The starting design is a nanobody modelled against a DUF2147 domain-containing protein from Alphaproteobacteria.

Target sequence: MGRVSKGIAFAVLAIGVATPAVAGDPTGNYQRKNGDKVHVWVAEDKLYCRITEGKKKDFEMCHGMSPQGEAWFGKKMKHPGMPGFMTFNGTVTHDAKSIKIKGCAMGKSMCDSEVWTKLD

Starting nanobody: QVQLVETGGGLVQPGGSLRLSCTASGFTFSPHVMTWYRQAPGKQRELVAVISSRSGNTNYTDSVRGRFTISRDNTKNMVYLQMNSLKPEDTAVYYCNVFFSESWGQGTQVTVSS

Modelled complex:
């Protein structure tokens, strides 16, 4: 319960005879390229993520991201590599083996991303 | 590992110009948004300029718009900051980085003083 209206529908992959493709729940443990470990979970239809091992242990990047179709969206997000006062609007997408965090600076056309590999 | 080396700083009079360079290594440079930051003594580090990887689009904080120009050379893994019409308020250590920064270089000191 708690489905939000806008941005609901994105591309649905058909598998076999016109079946909808459904990506799994992104909940799980992931590893960043720098070796940090991150736990991702969903609570009350919001996505959260926190560094669980690494230099910035307990840093919360995702603090209540909202579903937007097959993706998750959050405003004023923080990243452990950015100066503490800086925020970004972020999008989380995922597949069976990875999560991609996308963020855009100044004017939304300056976008970058980082990919976390699922550990399980 | 990510390494960033900033050069080109120095002492310059108000109204003068400097060109900063940043050499990046230890990661795939071309797909990333690159940034310049600066930090004046006793102040928080602030974003100065940003350049996209693909479109070459740029943006600037208001205090430098029209005076500073960020550019990049993906074949050399380099980012530049051309600084014109320098003012004493531009005095700071300047740093380049990837937008999702994981490491910092030593920076390069720019001092604008008469």
């Amino acid at each position: 319960m708690g489905r939000v209206s806008k941005g609901i529908a994105f591309a649905v992959l058909a598998i076999g005879v016109a079946t909808p493709a459904v990506a799994g729940d992104p909940t799980g443990n992931y590893q960043r390229k720098n070796g940090d470990k991150v736990h991702v979970w969903v609570a009350e239809d919001k996505l959260y993520c926190r560094i669980t091992e690494g230099k910035k242990k307990d840093f919360e990047m995702c603090h209540g991201m909202s579903p937007q179709g097959e993706a998750w969206f959050g405003k004023k997000m923080k990243h452990p590599g950015m100066p503490g006062f800086m925020t970004f609007n972020g999008t989380v997408t995922h597949d069976a083996k990875s999560i991609k965090i996308k963020g855009c600076a100044m004017g939304k056309s300056m976008c970058d991303s980082e990919v976390w590999t699922k550990l399980d | 590992q990510v390494q960033l080396v900033e050069t080109g700083g120095g002492l310059v009079q108000p109204g003068g110009s400097l060109r900063l360079s940043c050499t990046a290594s230890g990661f795939t440079f071309s797909p990333h948004v690159m940034t310049w930051y600066r930090q004046a003594p006793g102040k928080q580090r602030e974003l100065v300029a940003v350049i996209s990887s693909r479109s070459g689009n740029t943006n600037y904080t208001d205090s430098v718009r029209g005076r500073f120009t960020i550019s990049r050379d993906n074949t050399k893994n380099m980012v530049y900051l051309q600084m014109n019409s320098l003012k004493p308020e531009d005095t700071a250590v300047y740093y380049c980085n990837v937008f999702f920064s994981e490491s910092w270089g030593q920076g390069t000191q720019v001092t604008v003083s008469s």

Residues are numbered sequentially along each chain, not by an antibody scheme. All structures and binding effects here are computed rather than measured.

The binder's CDR1 meets the target around strand residue D112, while CDR2 lies against the target's loop methionines M106 and M110. CDR3 reaches across the strands bearing target G103 and S113 toward R32. The framework also takes part, with binder Y37, Q44, L47 and W104 resting on a target patch that includes P83, F85 and M86. Each round alters the working design, the best one so far.

## Round 1: position 102

In CDR3, E102 forms a salt bridge with target R32 and a hydrogen bond to N34, but lies near the like-charged E114. Could E102D give the binder a tighter predicted hold?

Result: Yes, the modelled hold is tighter, and E102D is carried forward. Aspartate keeps both bonds and now neighbours target D36 instead of E114, while binder N59 gains contact with target M110. The shorter acid may simply fit better beside the arginine.

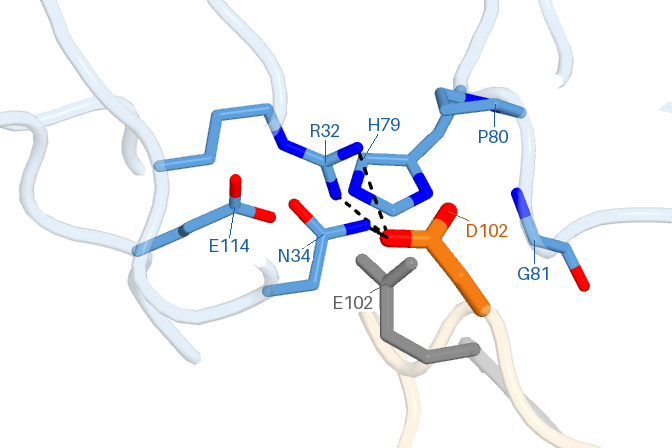
E102D near target R32, N34 and E114, with the old side chain gray, the new one orange and target residues blue. Dashes in these pictures mark polar contacts in a single prediction; some don't hold up in repeat predictions, and the text doesn't count them.

## Round 2: position 100

F100 in CDR3 lies against target H79, M82, F88, K102, G103, D112 and S113. Suppose F100L were introduced. What would happen to predicted binding?

Result: It would likely improve, so F100L joins the working design. Leucine touches only target H79, F88 and S113. Lost contacts do not explain a gain, but the site apparently needs no aromatic ring.

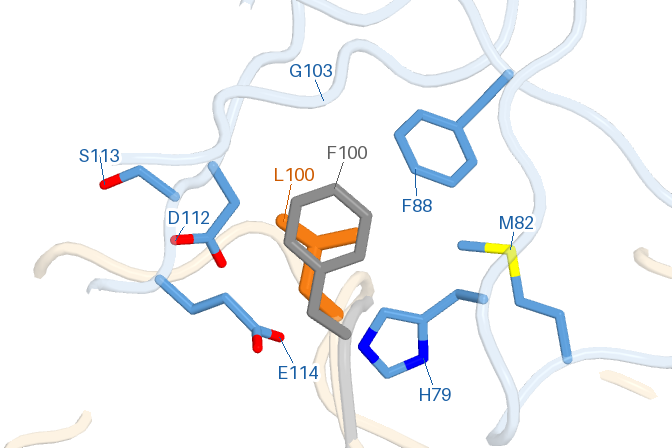
F100L among target H79, F88, G103 and S113.

## Round 3: position 32

H32 in CDR1 rests on target D112 and hydrogen-bonds to it. Is the H32N variant worth pursuing?

Result: No, it is predicted to bind far worse, and histidine stays. The variant cannot be placed reliably on the target. Asparagine can donate hydrogen bonds too, so the ring's reach and shape probably matter.

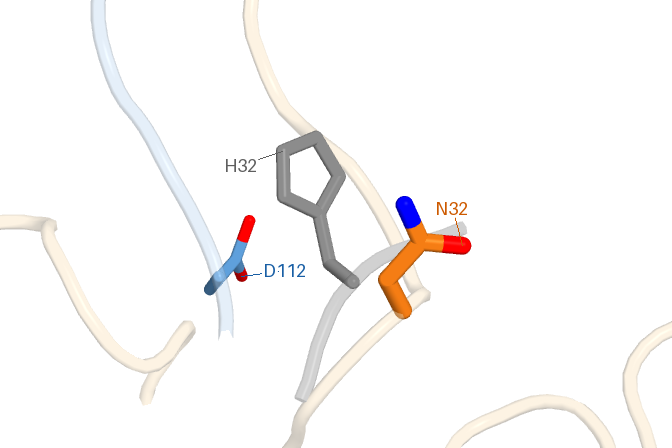
H32N laid onto the earlier design's pose, beside target D112.

## Round 4: position 33

V33 in CDR1 touches target M110, C111 and D112, and its backbone hydrogen-bonds to D112. Could V33P tighten the modelled grip?

Result: No, the predicted grip is much looser, with no dependable binding arrangement, so valine remains. Proline lacks a backbone NH and restricts the chain's shape, either of which could disrupt the bond to target D112.

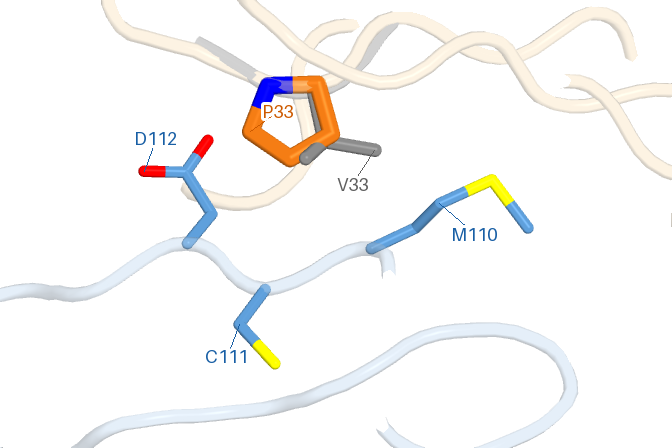
V33P laid onto the earlier design's pose, beside target M110, C111 and D112.

## Round 5: position 102

In the working design, D102 pairs with target R32 and sits near the acidic D36. Suppose D102E were introduced. How would predicted binding respond?

Result: It would probably weaken, so aspartate is kept. Glutamate retains the salt bridge, remains near target D36, bonds to N34 and touches P80 and G81. These added contacts do not explain the loss, though a longer, more flexible side chain may cost more to hold in place.

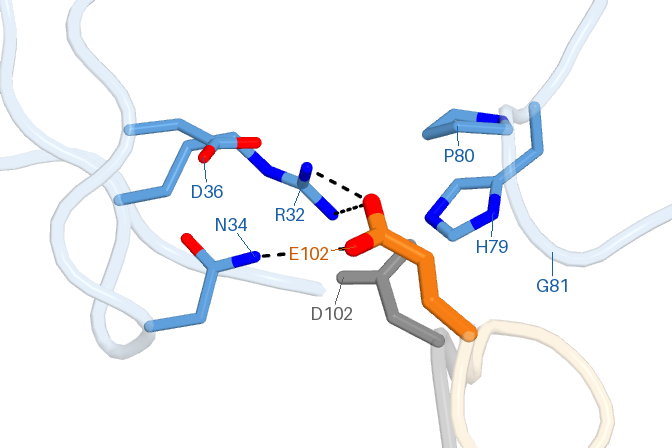
D102E near target R32, N34, D36, P80 and G81.

## Round 6: position 99

F99 in CDR3 covers target M82, F88, G103, C104, A105 and D112. Is F99L a promising variant?

Result: No, it binds worse in the prediction and is dropped. Leucine loses target F88, G103 and C104, and binder V50 parts from target A105. A broad ring probably suits the flat surface exposed at a glycine better than a branched chain does.

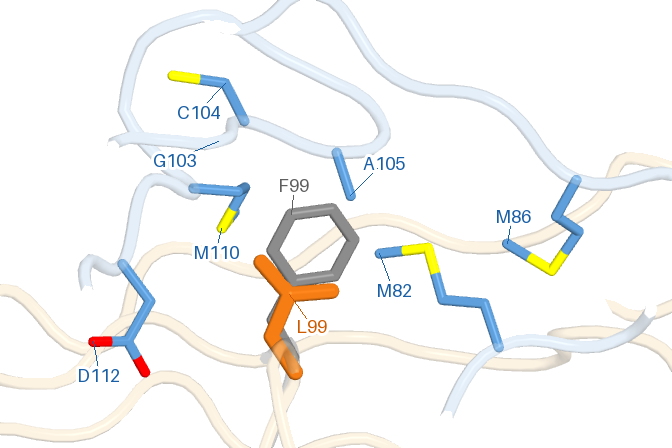
F99L facing target M82, G103, C104 and A105.

## Round 7: positions 52 and 101

S52 in CDR2 leans on target M110, and S101 in CDR3 only grazes target H79 and G81. Could S52N and S101G together give a tighter predicted hold?

Result: Yes, the computed hold tightens, and both are carried forward. N52 keeps the M110 contact and hydrogen-bonds to the backbone of target S109. G101 remains marginal, but neighbouring L100 gains a backbone hydrogen bond to target H79. Binder V50 loses target A105, and F99 loses D112. Asparagine's reach or glycine's flexibility could be responsible, and neither can be credited alone.

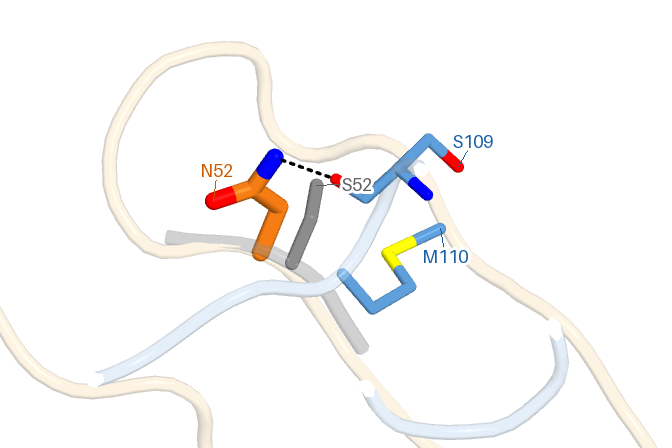
S52N beside target S109 and M110.

## Round 8: position 99

F99 now rests on target M82, M86, G103, C104 and A105. Suppose F99H were introduced. What would become of predicted binding?

Result: It would probably weaken greatly, and phenylalanine stays. No trustworthy placement emerges for this variant. Histidine is flat but smaller and more polar, which likely suits this greasy patch poorly.

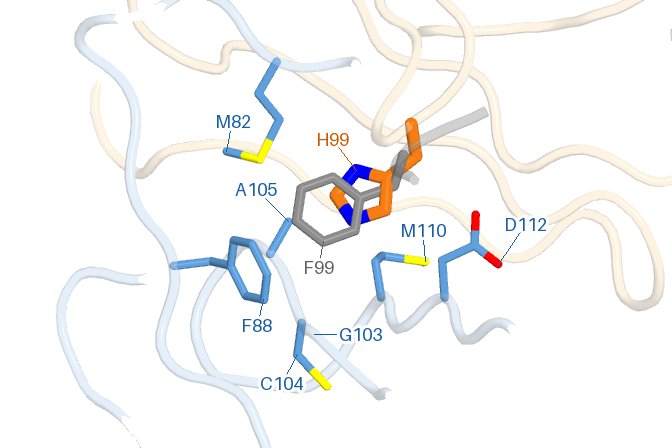
F99H near target M82, F88, G103 and A105.

## Round 9: position 100

L100 touches target H79, F88, D112 and S113, with a backbone hydrogen bond to H79. Is the L100F variant worth pursuing?

Result: Not for binding, which is predicted to be about the same, so leucine remains. The ring adds target M82, K102, G103 and E114, and binder F99 regains target D112, but the backbone bond disappears. These effects may cancel. Leucine's advantage in round 2 seems to depend on the surrounding design.

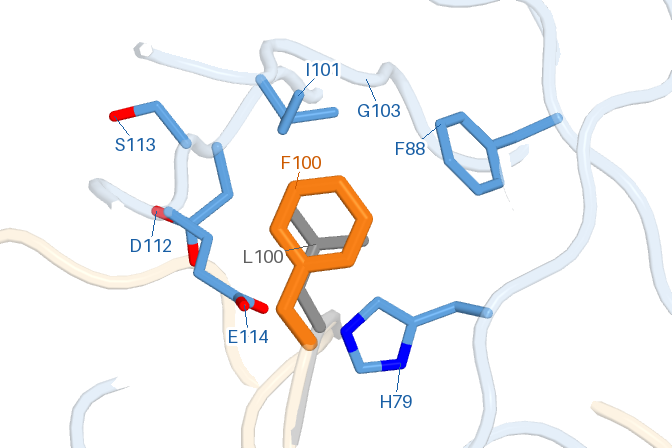
L100F among target H79, F88, G103, S113 and E114.

## Round 10: position 57

N57 in CDR2 only brushes target M110. Could N57S strengthen the modelled hold?

Result: No, the predicted hold stays similar, and the change is not adopted. Serine is just as distant, although binder V50 regains target A105. This position is probably too peripheral for a small polar swap to matter.

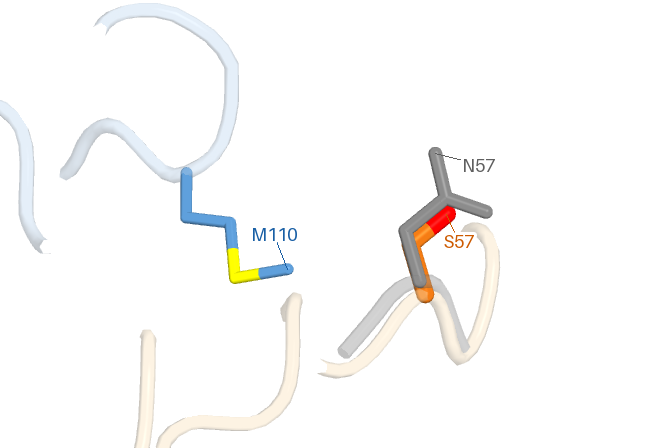
N57S near target M110.

## Round 11: position 102

D102's interaction is now just the salt bridge to target R32. Suppose D102E were introduced in this setting. What would happen to predicted binding?

Result: It would likely weaken, so aspartate stays. Glutamate keeps the bridge, bonds to target N34 and touches H79, P80 and G81, but also approaches D36 and E114. Repulsion may contribute, though aspartate was preferred even when it too had an acidic neighbour.

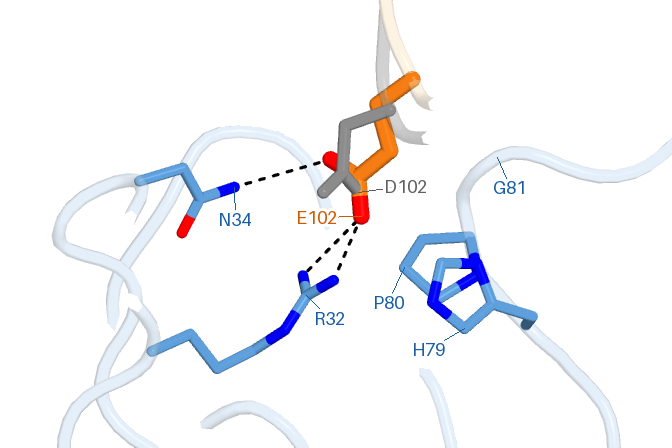
D102E near target R32, N34, H79, P80 and G81.

## Round 12: position 51

I51 in CDR2 makes no consistent contact with the target. Is I51F worth taking further?

Result: No, its predicted binding is worse, and isoleucine is retained. Phenylalanine makes no consistent contact either, so the interface offers no explanation. This position usually faces into an antibody domain, where extra bulk might distort CDR2.

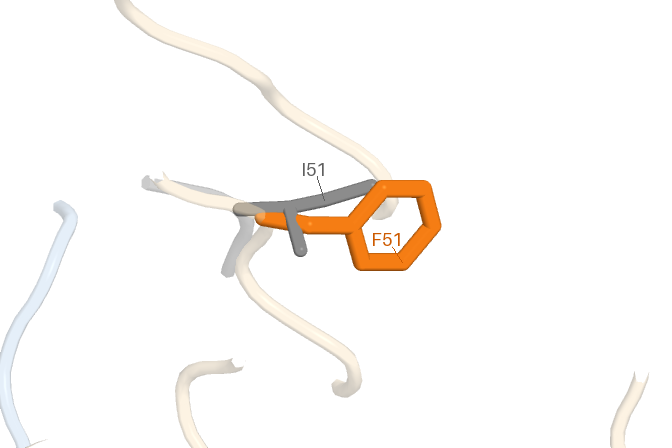
I51F, with no target residue close enough to be drawn.

## Round 13: positions 99 and 102

F99 covers target M82, M86 and G103 through A105, while D102 pairs with target R32. Could F99L with D102E give a tighter predicted hold?

Result: No, the modelled hold is looser, and neither is kept. L99 shifts onto target C111 and D112. E102 keeps the bridge and touches target H79, P80 and G81, but nears D36 and E114. Binder N52 also loses target M110. Each change was unfavorable alone, so both may contribute.

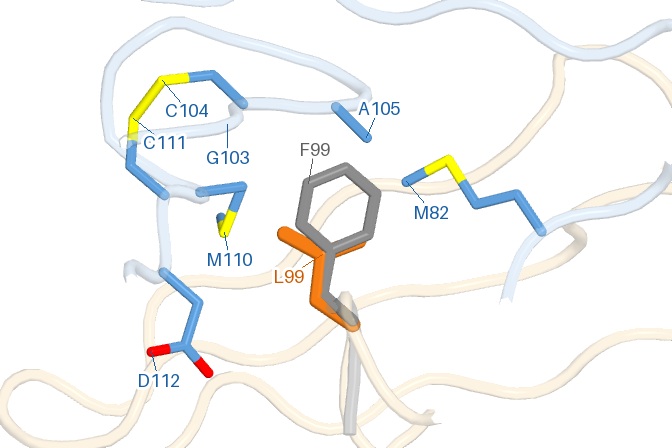
F99L near target M82, G103, C111 and D112.

## Round 14: position 101

G101 makes only glancing contact with target H79 and G81. Suppose G101A were introduced. How would predicted binding change?

Result: It would probably weaken sharply, so glycine remains. Alanine's backbone hydrogen-bonds to target H79 and G81, but binder L100 loses its bond to H79 and Y37 loses target P83. Even a methyl group may push CDR3 into a less suitable shape.

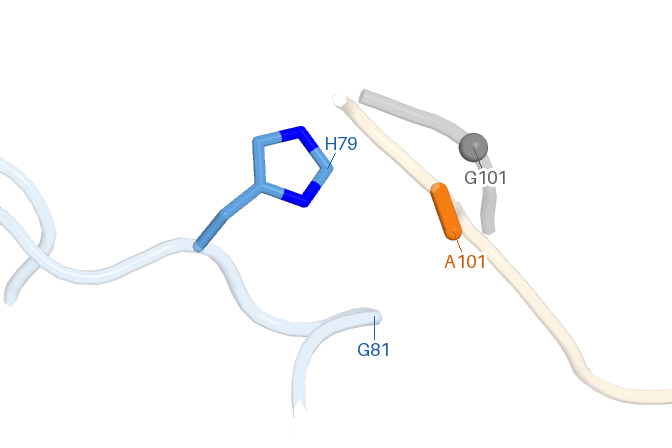
G101A beside target H79 and G81.

## Round 15: position 58

T58 in CDR2 scarcely reaches target M110. Is the T58Y variant worth pursuing?

Result: Not for binding, which is essentially unchanged in the model, so threonine stays. Tyrosine hardly meets target M110 either, suggesting that added bulk here finds little to rest on.

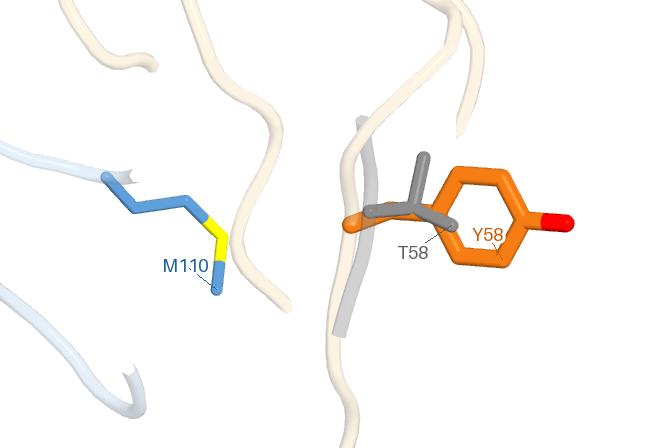
T58Y near target M110.

## Round 16: positions 99 and 100

F99 covers target M82, M86 and G103 through A105. L100 bonds to target H79 and also touches F88, D112 and S113. Could F99L with L100F tighten the predicted hold?

Result: No, the computed hold is far looser, and both are dropped. L99 touches only target A105 and D112. F100 reaches M82 and G103 but loses S113 and the bond to H79. Binder N52 loses target M110, and W104 loses a hydrogen bond to target G81. A ring at 100 apparently cannot replace the one at 99.

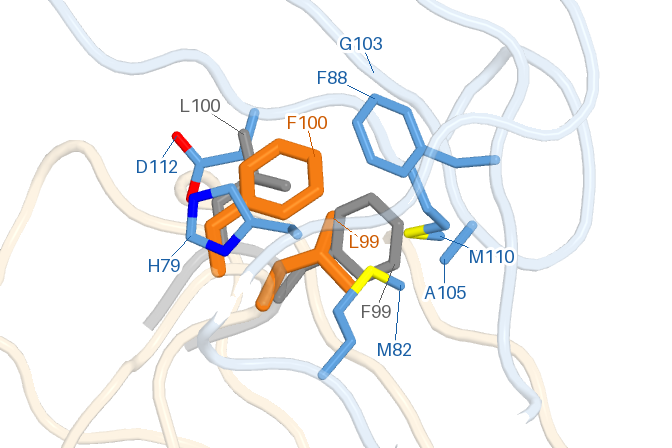
F99L and L100F near target H79, M82, F88, A105 and D112.

## Round 17: positions 58 and 100

T58 just skims target M110, while L100 bonds to target H79 and touches F88, D112 and S113. Suppose T58W and L100F were introduced together. What would happen to predicted binding?

Result: It would probably weaken, so neither is adopted. W58 remains marginal, and the ring at 100 makes the same trade as in round 9, with binder F99 again regaining target D112. Since L100F alone was neutral, tryptophan or the combination is the likely cause, though the contacts do not show why.

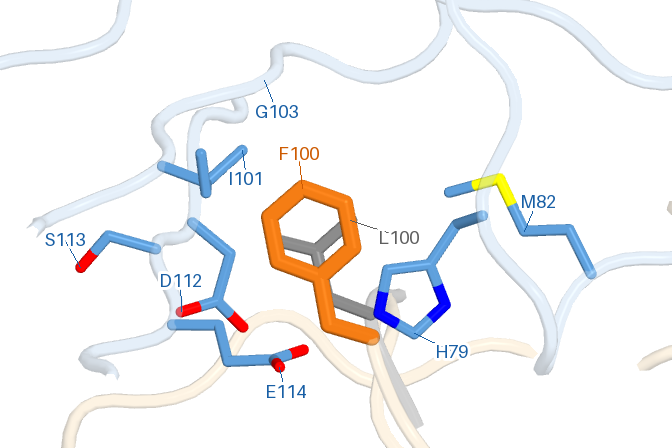
L100F among target H79, M82, G103, S113 and E114.

## What this target wants

The best design comes from round 7 and carries S52N, F100L, S101G and E102D. It is predicted to bind far better than the start, with moderate confidence in the modelled interface.

Final nanobody: QVQLVETGGGLVQPGGSLRLSCTASGFTFSPHVMTWYRQAPGKQRELVAVINSRSGNTNYTDSVRGRFTISRDNTKNMVYLQMNSLKPEDTAVYYCNVFLGDSWGQGTQVTVSS

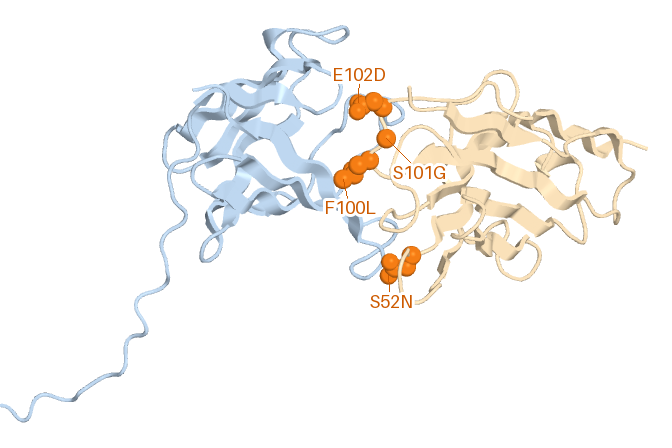
The whole final complex, with the target pale blue, the binder pale orange and side chains that differ from the start as orange spheres.

The predictions favor anchoring target D112 with binder H32 and the backbone of V33, and covering the hydrophobic surface around target M82, G103 and A105 with phenylalanine at 99. Further along CDR3, they favor leucine at 100 against target H79 and F88 (phenylalanine is comparable in the final setting), glycine at 101, and the short acid aspartate at 102 facing target R32.

In CDR2, the favored N52 bonds to the backbone of target S109, though its benefit is inseparable from that of G101. Binder V50 and N59, with framework Y37, Q44, L47 and W104, complete the interface along the target's methionine-rich loops, but their preferences are untested.

The predictions argue against asparagine at 32, proline at 33, phenylalanine at 51, leucine or histidine at 99, alanine at 101 and glutamate at 102. The swaps tried at 57 and 58 offer no predicted gain, and a variant that touches more of this target is not necessarily favored.